The target is a DUF2007 domain-containing protein from Gemmatimonadetes: MTRSEDMVRVFEAWDESEFLAARLALEADDIPFRVEGEFAPVSWGPTAAAKVLRVPASRHEEARQTLRDALEGGE

The binder is a nanobody, starting from this sequence: EVQLVESGGGLVQPGRSLTLSCAASGSTLNGKVAGWYRQAPGKQRELVAAIYKGVTSYADSVKGRFTISRDNAKNSIYLQMNSLRPEDTALYYCARWVFSASGATYWGQGTQVTVSS

Backbone model:
Amino acid sequence: MTRSEDMVRVFEAWDESEFLAARLALEADDIPFRVEGEFAPVSWGPTAAAKVLRVPASRHEEARQTLRDALEGGE
Amino acid sequence: EVQLVESGGGLVQPGRSLTLSCAASGSTLNGKVAGWYRQAPGKQRELVAAIYKGVTSYADSVKGRFTISRDNAKNSIYLQMNSLRPEDTALYYCARWVFSASGATYWGQGTQVTVSS
Repeated sequence: MTRSEDMVRVFEAWDESEFLAARLALEADDIPFRVEGEFAPVSWGPTAAAKVLRVPASRHEEARQTLRDALEGGE
Repeated sequence: EVQLVESGGGLVQPGRSLTLSCAASGSTLNGKVAGWYRQAPGKQRELVAAIYKGVTSYADSVKGRFTISRDNAKNSIYLQMNSLRPEDTALYYCARWVFSASGATYWGQGTQVTVSS
């Protein structure tokens, strides 16, 4: 198997808007990713499980920069 | 400071169309994720559509009926809403996402869309 199958965490989304924004940013820069997990139902407490975005390890730093540029402040 | 101003809401009959506008000032929408939320009385806030560069995404409930677009020259985003249904009745908010340490997502005051016979 190739190193493209080593998927590393790059972003943790705690609601649909965070998840969508991060997904759009990765898609716009053509960075492949996988989604791990689902938002937890409220029935087992106030803490919700997050959706985790993973990218190939070889693209990890690029993905971090993409997300920083798209989602963080700095005009 | 960043300001977002929505317009274009109103009362329309089912099956009709509306276009919502959101003009931003104090910061550019270009190069940032922006989009639309809605909230109906007694319901949770729901993401409707988002846009970043040339990539768009939509809630399943509006796919094929709503279209988000952006005009960088006017620092504005739009939501074209076709084939409106009573279930689309809600207060529609424009948003620009920021997930920095400041944690701020910028919101407008909202524009009401009411779809009723």

The site spans a target helix running through Ser17 to Asp29, a second helix ending around Leu71, and the tail beyond it. Leucines and alanines form a hydrophobic patch, with Arg23 and Asp29 at its edge. All structures and binding outcomes here are in silico predictions, with designs judged by a model's score for the interface.

Each candidate is built on the reference, meaning the best design so far.

## Candidate 1

Thr28 to Pro changes a CDR1 residue with no stable contact, and Ser57 to Tyr replaces a CDR2 serine that touches target Leu20 and hydrogen-bonds to Arg23. The pair is predicted to be tolerated, and the reference stays. Tyr57 reaches target Leu24 but loses the hydrogen bond, possibly an even trade.

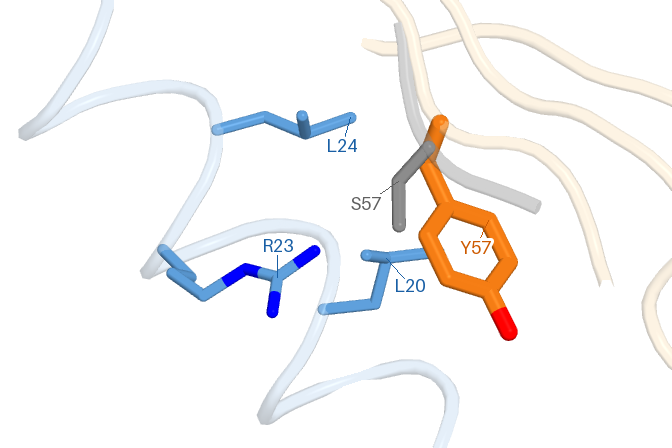
Ser57 to Tyr beside target Leu20, Arg23 and Leu24, with the old side chain gray, the new one orange and the target blue. In every panel, a dashed line is a polar contact in that particular model; some don't hold up in repeat predictions, and the text doesn't count them.

## Candidate 2

CDR1 takes Ser27 to Asn, Asn30 to Phe and Val33 to Leu. Only Val33 has steady contacts, with target Ala21 and Leu71. The candidate is level by the score and is not kept. Leu33 retains only target Ala21 and binder Lys32 loses its bond to target Asp69, perhaps offset by binder Phe99 reaching target Ser17.

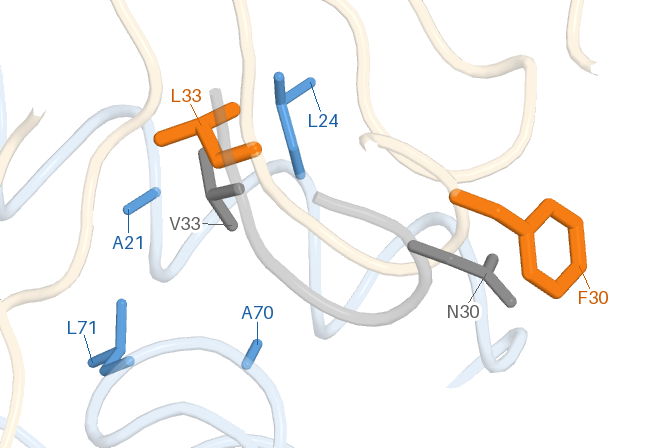
Val33 to Leu and Asn30 to Phe, with target Ala21, Leu24, Ala70 and Leu71.

## Candidate 3

Phe99 to Leu alters a CDR3 residue that lies against target Glu18, Ala21 and Leu71, with a backbone-to-backbone hydrogen bond to Leu71. It is predicted to be tolerated, leaving the reference unchanged. Leucine exchanges target Glu18 and Ala21 for Phe11 while preserving both Leu71 interactions, which suggests the ring is optional.

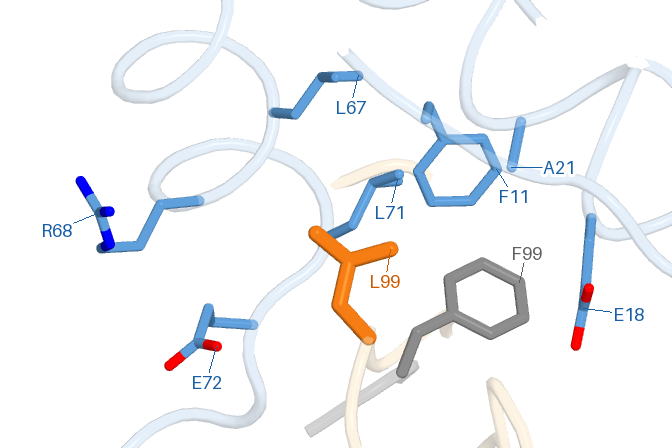
Phe99 to Leu among target Phe11, Glu18, Ala21 and Leu71.

## Candidate 4

CDR2 receives Tyr52 to Val and Ser57 to Asp. The tyrosine covers target Leu24, Ala25, Ala28 and Ala70, while the serine meets Leu20 and Arg23. The result is superior by the score and becomes the reference.

Val52 touches only target Leu24, and Asp57 contacts Leu20 and Leu24 while forming a salt bridge with Arg23. Binder Lys32 now rests on target Ala70. Charge pairing and reduced bulk may both help, but this candidate cannot separate them.

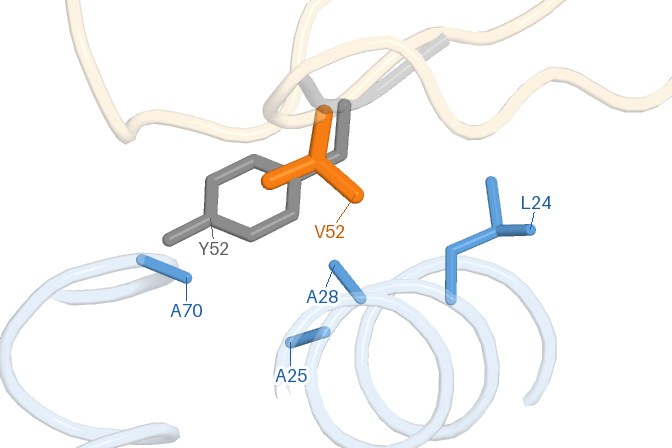
Tyr52 to Val facing target Leu24, Ala25, Ala28 and Ala70.

## Candidate 5

The mutations are Gly31 to Ser in CDR1, with Ala50 to Ser and Thr56 to Val in CDR2. The originals only graze the target: Gly31 at Asp69 and Ala70, Ala50 at Leu20 and Leu24, and Thr56 at Leu24. By the model, this candidate is far less likely to bind, and it is dropped. No reliable complex emerges, so contacts cannot identify the cause.

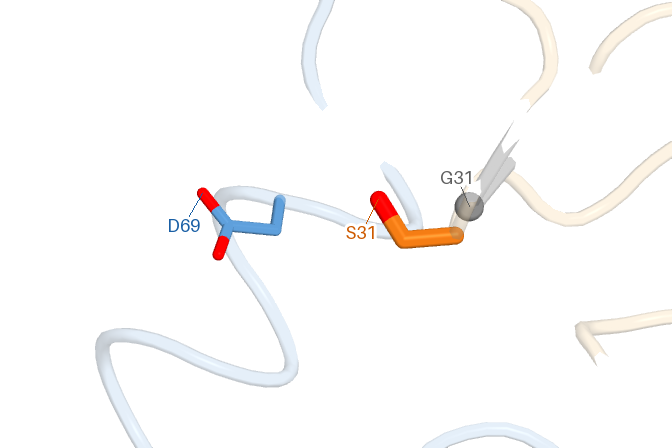
Gly31 to Ser near target Asp69.

## Candidate 6

Val33 to Leu returns alone. In this reference the valine contacts target Ala21, Ala70 and Leu71, and its backbone hydrogen-bonds to that of Ala70. The mutation is predicted to be damaging and is discarded.

Leu33 keeps only target Ala21, while binder Lys32 and Arg96 lose contacts with target Ala70 and Glu72, respectively. Extra bulk may hold the backbones apart. Candidate 2 had no such Ala70 bond to lose, which could explain the tolerance there.

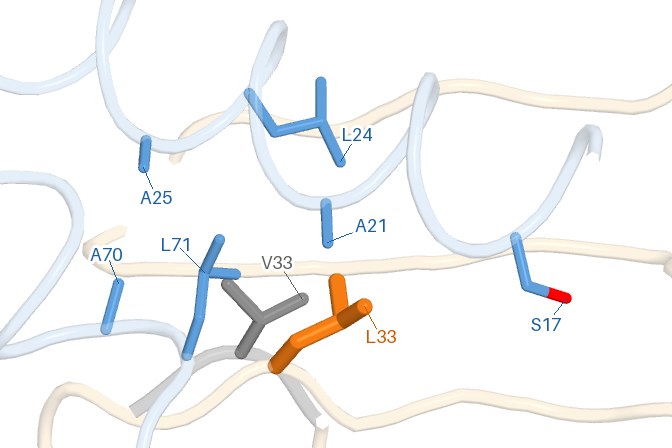
Val33 to Leu with target Ala21, Ala70 and Leu71.

## Candidate 7

Val52 to Phe puts a ring where valine touches just target Leu24. It is inferior by the score, so valine stays. Phe52 recovers the old tyrosine's contacts, but binder Lys32 and Val33 let go of target Ala70, backbone bond included. That bond is also absent with Tyr52, so a ring here probably obstructs CDR1's approach despite touching more of the target.

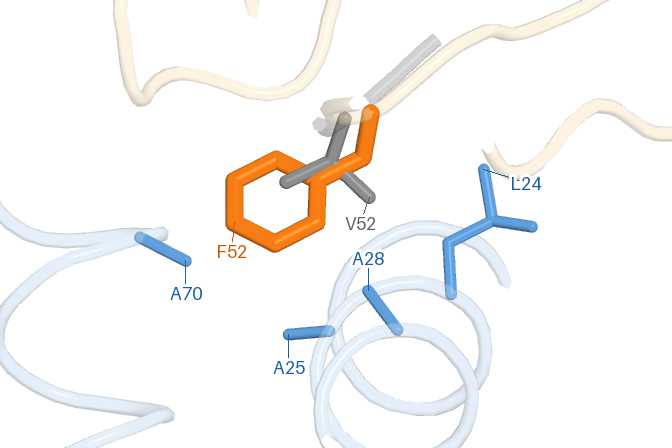
Val52 to Phe against target Leu24, Ala25, Ala28 and Ala70.

## Candidate 8

Val98 to Gly removes a CDR3 side chain resting on target Glu72 and Gly73. The model finds binding about equally likely, and the reference holds. Gly98 merely brushes target Leu71, but binder Trp97 gains hydrogen bonding to target Ser17 and contact with Ala21, which may compensate.

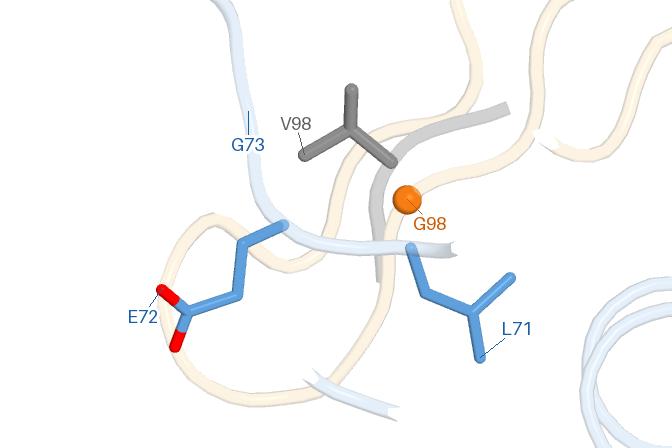
Val98 to Gly beside target Leu71, Glu72 and Gly73.

## Candidate 9

Lys32 to Asn in CDR1 accompanies Trp97 to Thr in CDR3. The lysine touches target Ala70 and hydrogen-bonds to the backbone of Asp69, Glu72 and Gly74, and the tryptophan lies on target Leu20. The pair is predicted to be severely damaging and is rejected.

The model cannot place this binder with confidence. Lysine suits the exposed carbonyls at a helix end, which asparagine may not reach, and threonine offers much less surface than tryptophan. Either loss could be responsible.

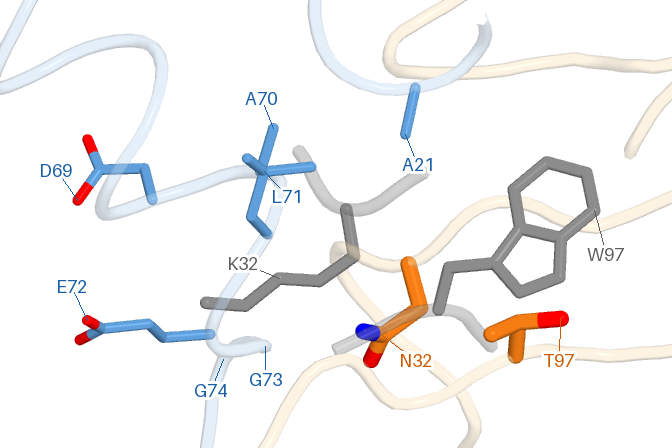
Lys32 to Asn and Trp97 to Thr, with target Ala21 and Asp69 through Gly74.

## Candidate 10

CDR3 takes Val98 to Gly, Phe99 to Leu and Ser100 to Ala. On the target, Val98 contacts Glu72 and Gly73, Phe99 meets Ser17, Glu18, Ala21 and the Leu71 backbone, and Ser100 touches Glu72. The set is predicted to be tolerated but is not adopted. Leu99 preserves the backbone bond, and binder Ser102 picks up target Glu72, so this stretch appears adaptable.

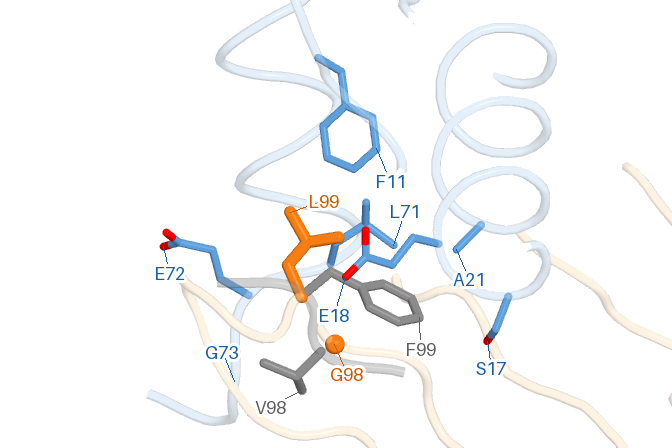
Phe99 to Leu and Val98 to Gly, with target Phe11, Glu18, Leu71 and Glu72.

## Candidate 11

Ser100 to Ala, by itself, removes the hydroxyl from a residue touching target Glu72. The score is essentially unchanged, as is the reference. Ala100 only skims target Glu18 and binder Trp97 gains target Ala21, suggesting the serine contact is easily replaced.

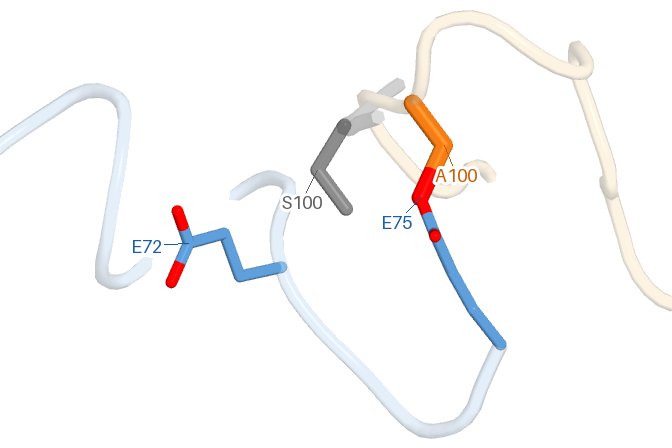
Ser100 to Ala near target Glu72 and Glu75.

## Candidate 12

Arg96 to Tyr replaces a CDR3 residue hydrogen-bonded to the backbone of target Glu72. Binding becomes less likely by the model, so arginine remains. Tyr96 finds no lasting contact, and binder Val98 also loses target Glu72. A flexible, positive side chain probably suits this acidic tail better.

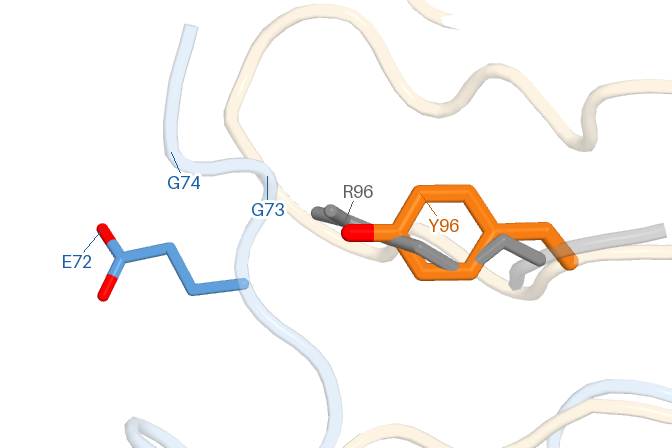
Arg96 to Tyr with target Glu72, Gly73 and Gly74.

## Candidate 13

Gly31 to Phe is paired with Val55 to Gly. Gly31 lightly touches target Asp69 and Ala70, and Val55 in CDR2 sits on target Ala28. The candidate is far inferior by the score and is set aside, with no trustworthy pose to inspect. Gly31 also changes in candidate 5, hinting at little room for a side chain, though neither case isolates it.

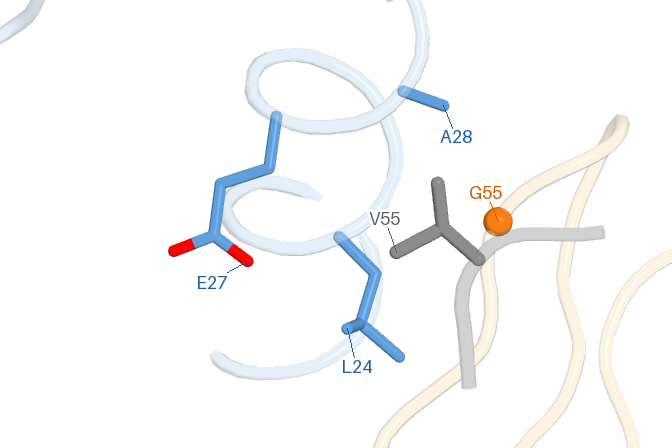
Val55 to Gly beside target Leu24, Glu27 and Ala28.

## Candidate 14

Leu29 to Ile in CDR1 joins Val98 to Gly and Thr105 to Leu in CDR3. Only Val98 has steady target contacts, at Glu72 and Gly73. The combination is predicted to be advantageous, and all three carry forward.

Ile29 stays off the target and Leu105 grazes its Ser17. Binder Trp97 gains target Ala21 and a bond to the Ser17 backbone, although binder Tyr37 and Arg96 lose their hydrogen bonds. Since Gly98 alone was neutral, the gain presumably involves one or both of the other mutations.

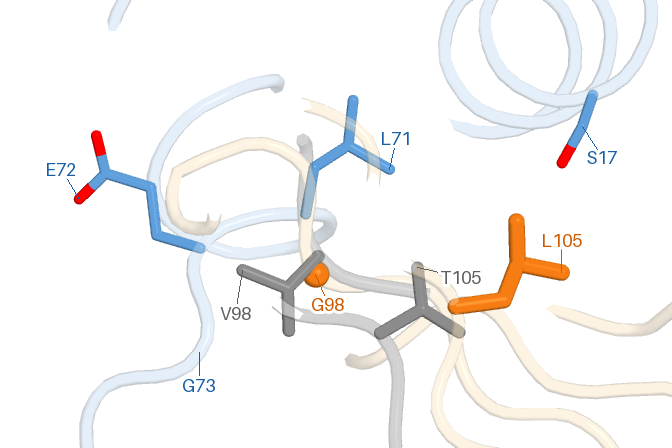
Val98 to Gly and Thr105 to Leu, with target Ser17, Leu71, Glu72 and Gly73.

## Candidate 15

Val55 to Ala trims the residue on target Ala28, and Ala104 to Gly changes a CDR3 position without stable contacts. By the model this design is more likely to bind, making it the reference. Ala55 touches both target Leu24 and Ala28, while binder Asp57 leaves Leu24. A closer fit against the helix is plausible, but glycine's backbone freedom could also contribute.

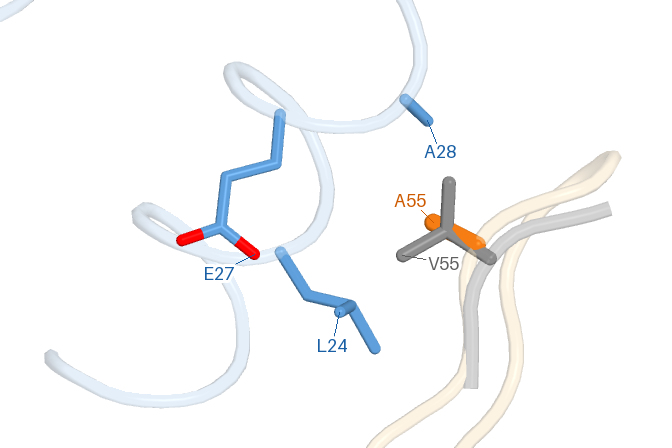
Val55 to Ala against target Leu24, Glu27 and Ala28.

## Candidate 16

Ser102 to Pro alters a CDR3 residue with no persistent target contact. It is superior by the score and joins the reference. Proline makes no steady contact either, so contacts do not explain the gain. It may stiffen the loop in a useful shape.

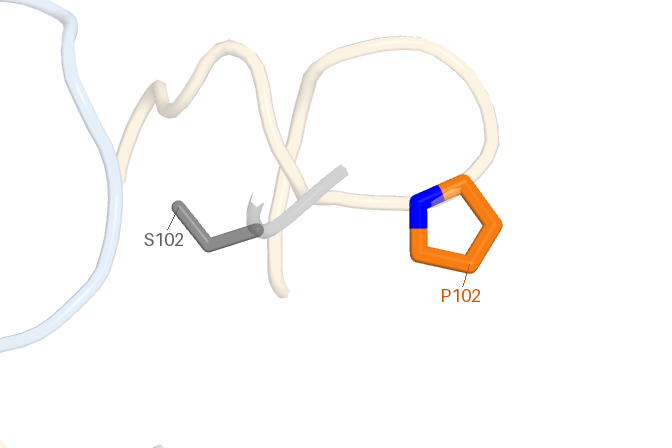
Ser102 to Pro, with the old binder overlaid on the new pose and no target residue close enough to draw.

## Candidate 17

Trp97 to Val replaces a residue that now covers target Leu20 and Ala21 and hydrogen-bonds to both the side chain and backbone of Ser17. The mutation is predicted to be highly damaging and is not kept. Valine touches target Ala21 and Leu71 but loses Ser17 and Leu20. The indole's size and hydrogen-bond donor probably matter, consistent with candidate 9.

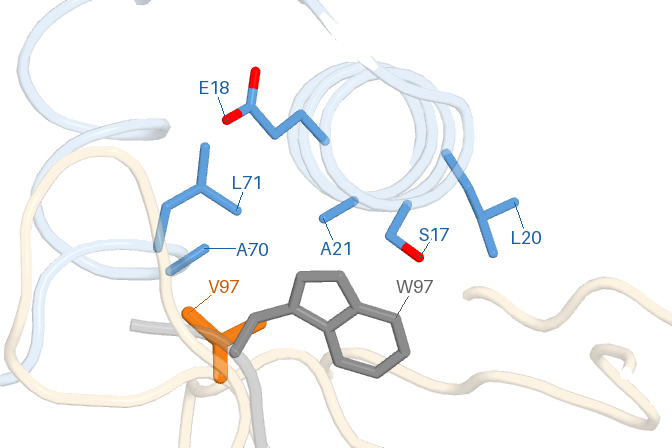
Trp97 to Val among target Ser17, Leu20, Ala21 and Leu71.

## Candidate 18

Thr28 to Pro is combined with Phe99 to Leu. The threonine has no steady contact, while the phenylalanine touches target Phe11, Leu71 and Glu72. The pair is predicted to be tolerated, and the reference stands. Pro28 reaches target Glu75, and Leu99 again keeps the contact and backbone bond with target Leu71, apparently this position's main job.

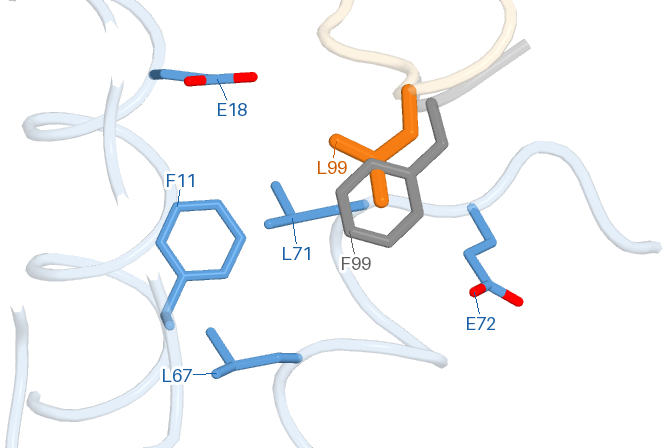
Phe99 to Leu with target Phe11, Leu71 and Glu72.

## Candidate 19

Thr56 to Phe and Leu105 to Asn change residues that just brush target Leu24 and Ser17, respectively. The result is greatly inferior by the score and is rejected. Both light contacts persist, but binder Trp97 loses target Leu20 and binder Phe99 loses target Phe11. The harm may be indirect, through CDR3 positioning, and cannot be assigned to either mutation.

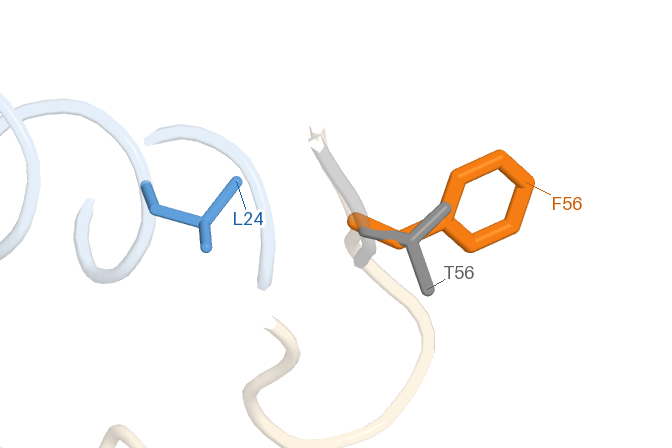
Thr56 to Phe near target Leu24.

## What the predictions favor

The best design is candidate 16, far superior to the start by the score: EVQLVESGGGLVQPGRSLTLSCAASGSTINGKVAGWYRQAPGKQRELVAAIVKGATDYADSVKGRFTISRDNAKNSIYLQMNSLRPEDTALYYCARWGFSAPGGLYWGQGTQVTVSS

It carries Leu29 to Ile, Tyr52 to Val, Val55 to Ala, Ser57 to Asp, Val98 to Gly, Ser102 to Pro, Ala104 to Gly and Thr105 to Leu.

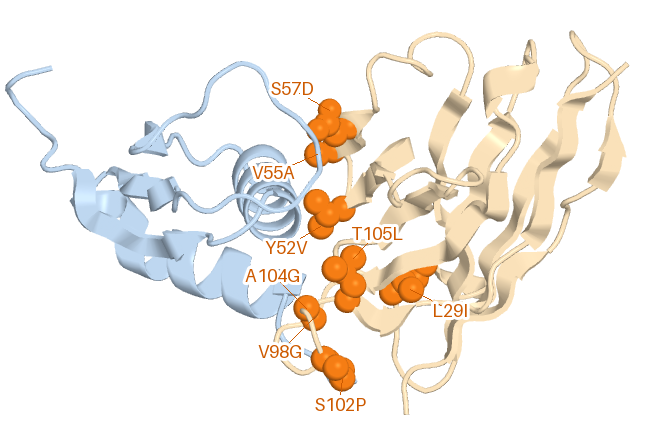
The final complex, with the target pale blue, the binder pale orange and side chains that differ from the start as orange spheres.

Along the target's first helix, the predictions favor binder Trp97 over Ser17, Leu20 and Ala21, and small hydrophobic residues at binder positions 52 and 55 against Leu24. Complementary charges flank the patch, with binder Asp57 pairing with target Arg23 and binder Lys53 with target Asp29. Asp57 and Ala55, however, are supported only in combination with other mutations.

At the end of the second helix, they favor backbone hydrogen bonds: binder Lys32 to target Asp69 and Glu72, Val33 to target Ala70, and either Phe or Leu at 99 to target Leu71. Proline at binder position 102 helps without steady contact, while 98 and 100 accept smaller residues.

In the binder, the predictions argue against a ring at 52, leucine at 33 once its backbone bond has formed, tyrosine at 96 and, above all, a small residue at 97. Gly31 and Thr56 are also safest left alone, although the evidence for both comes only from combined mutations.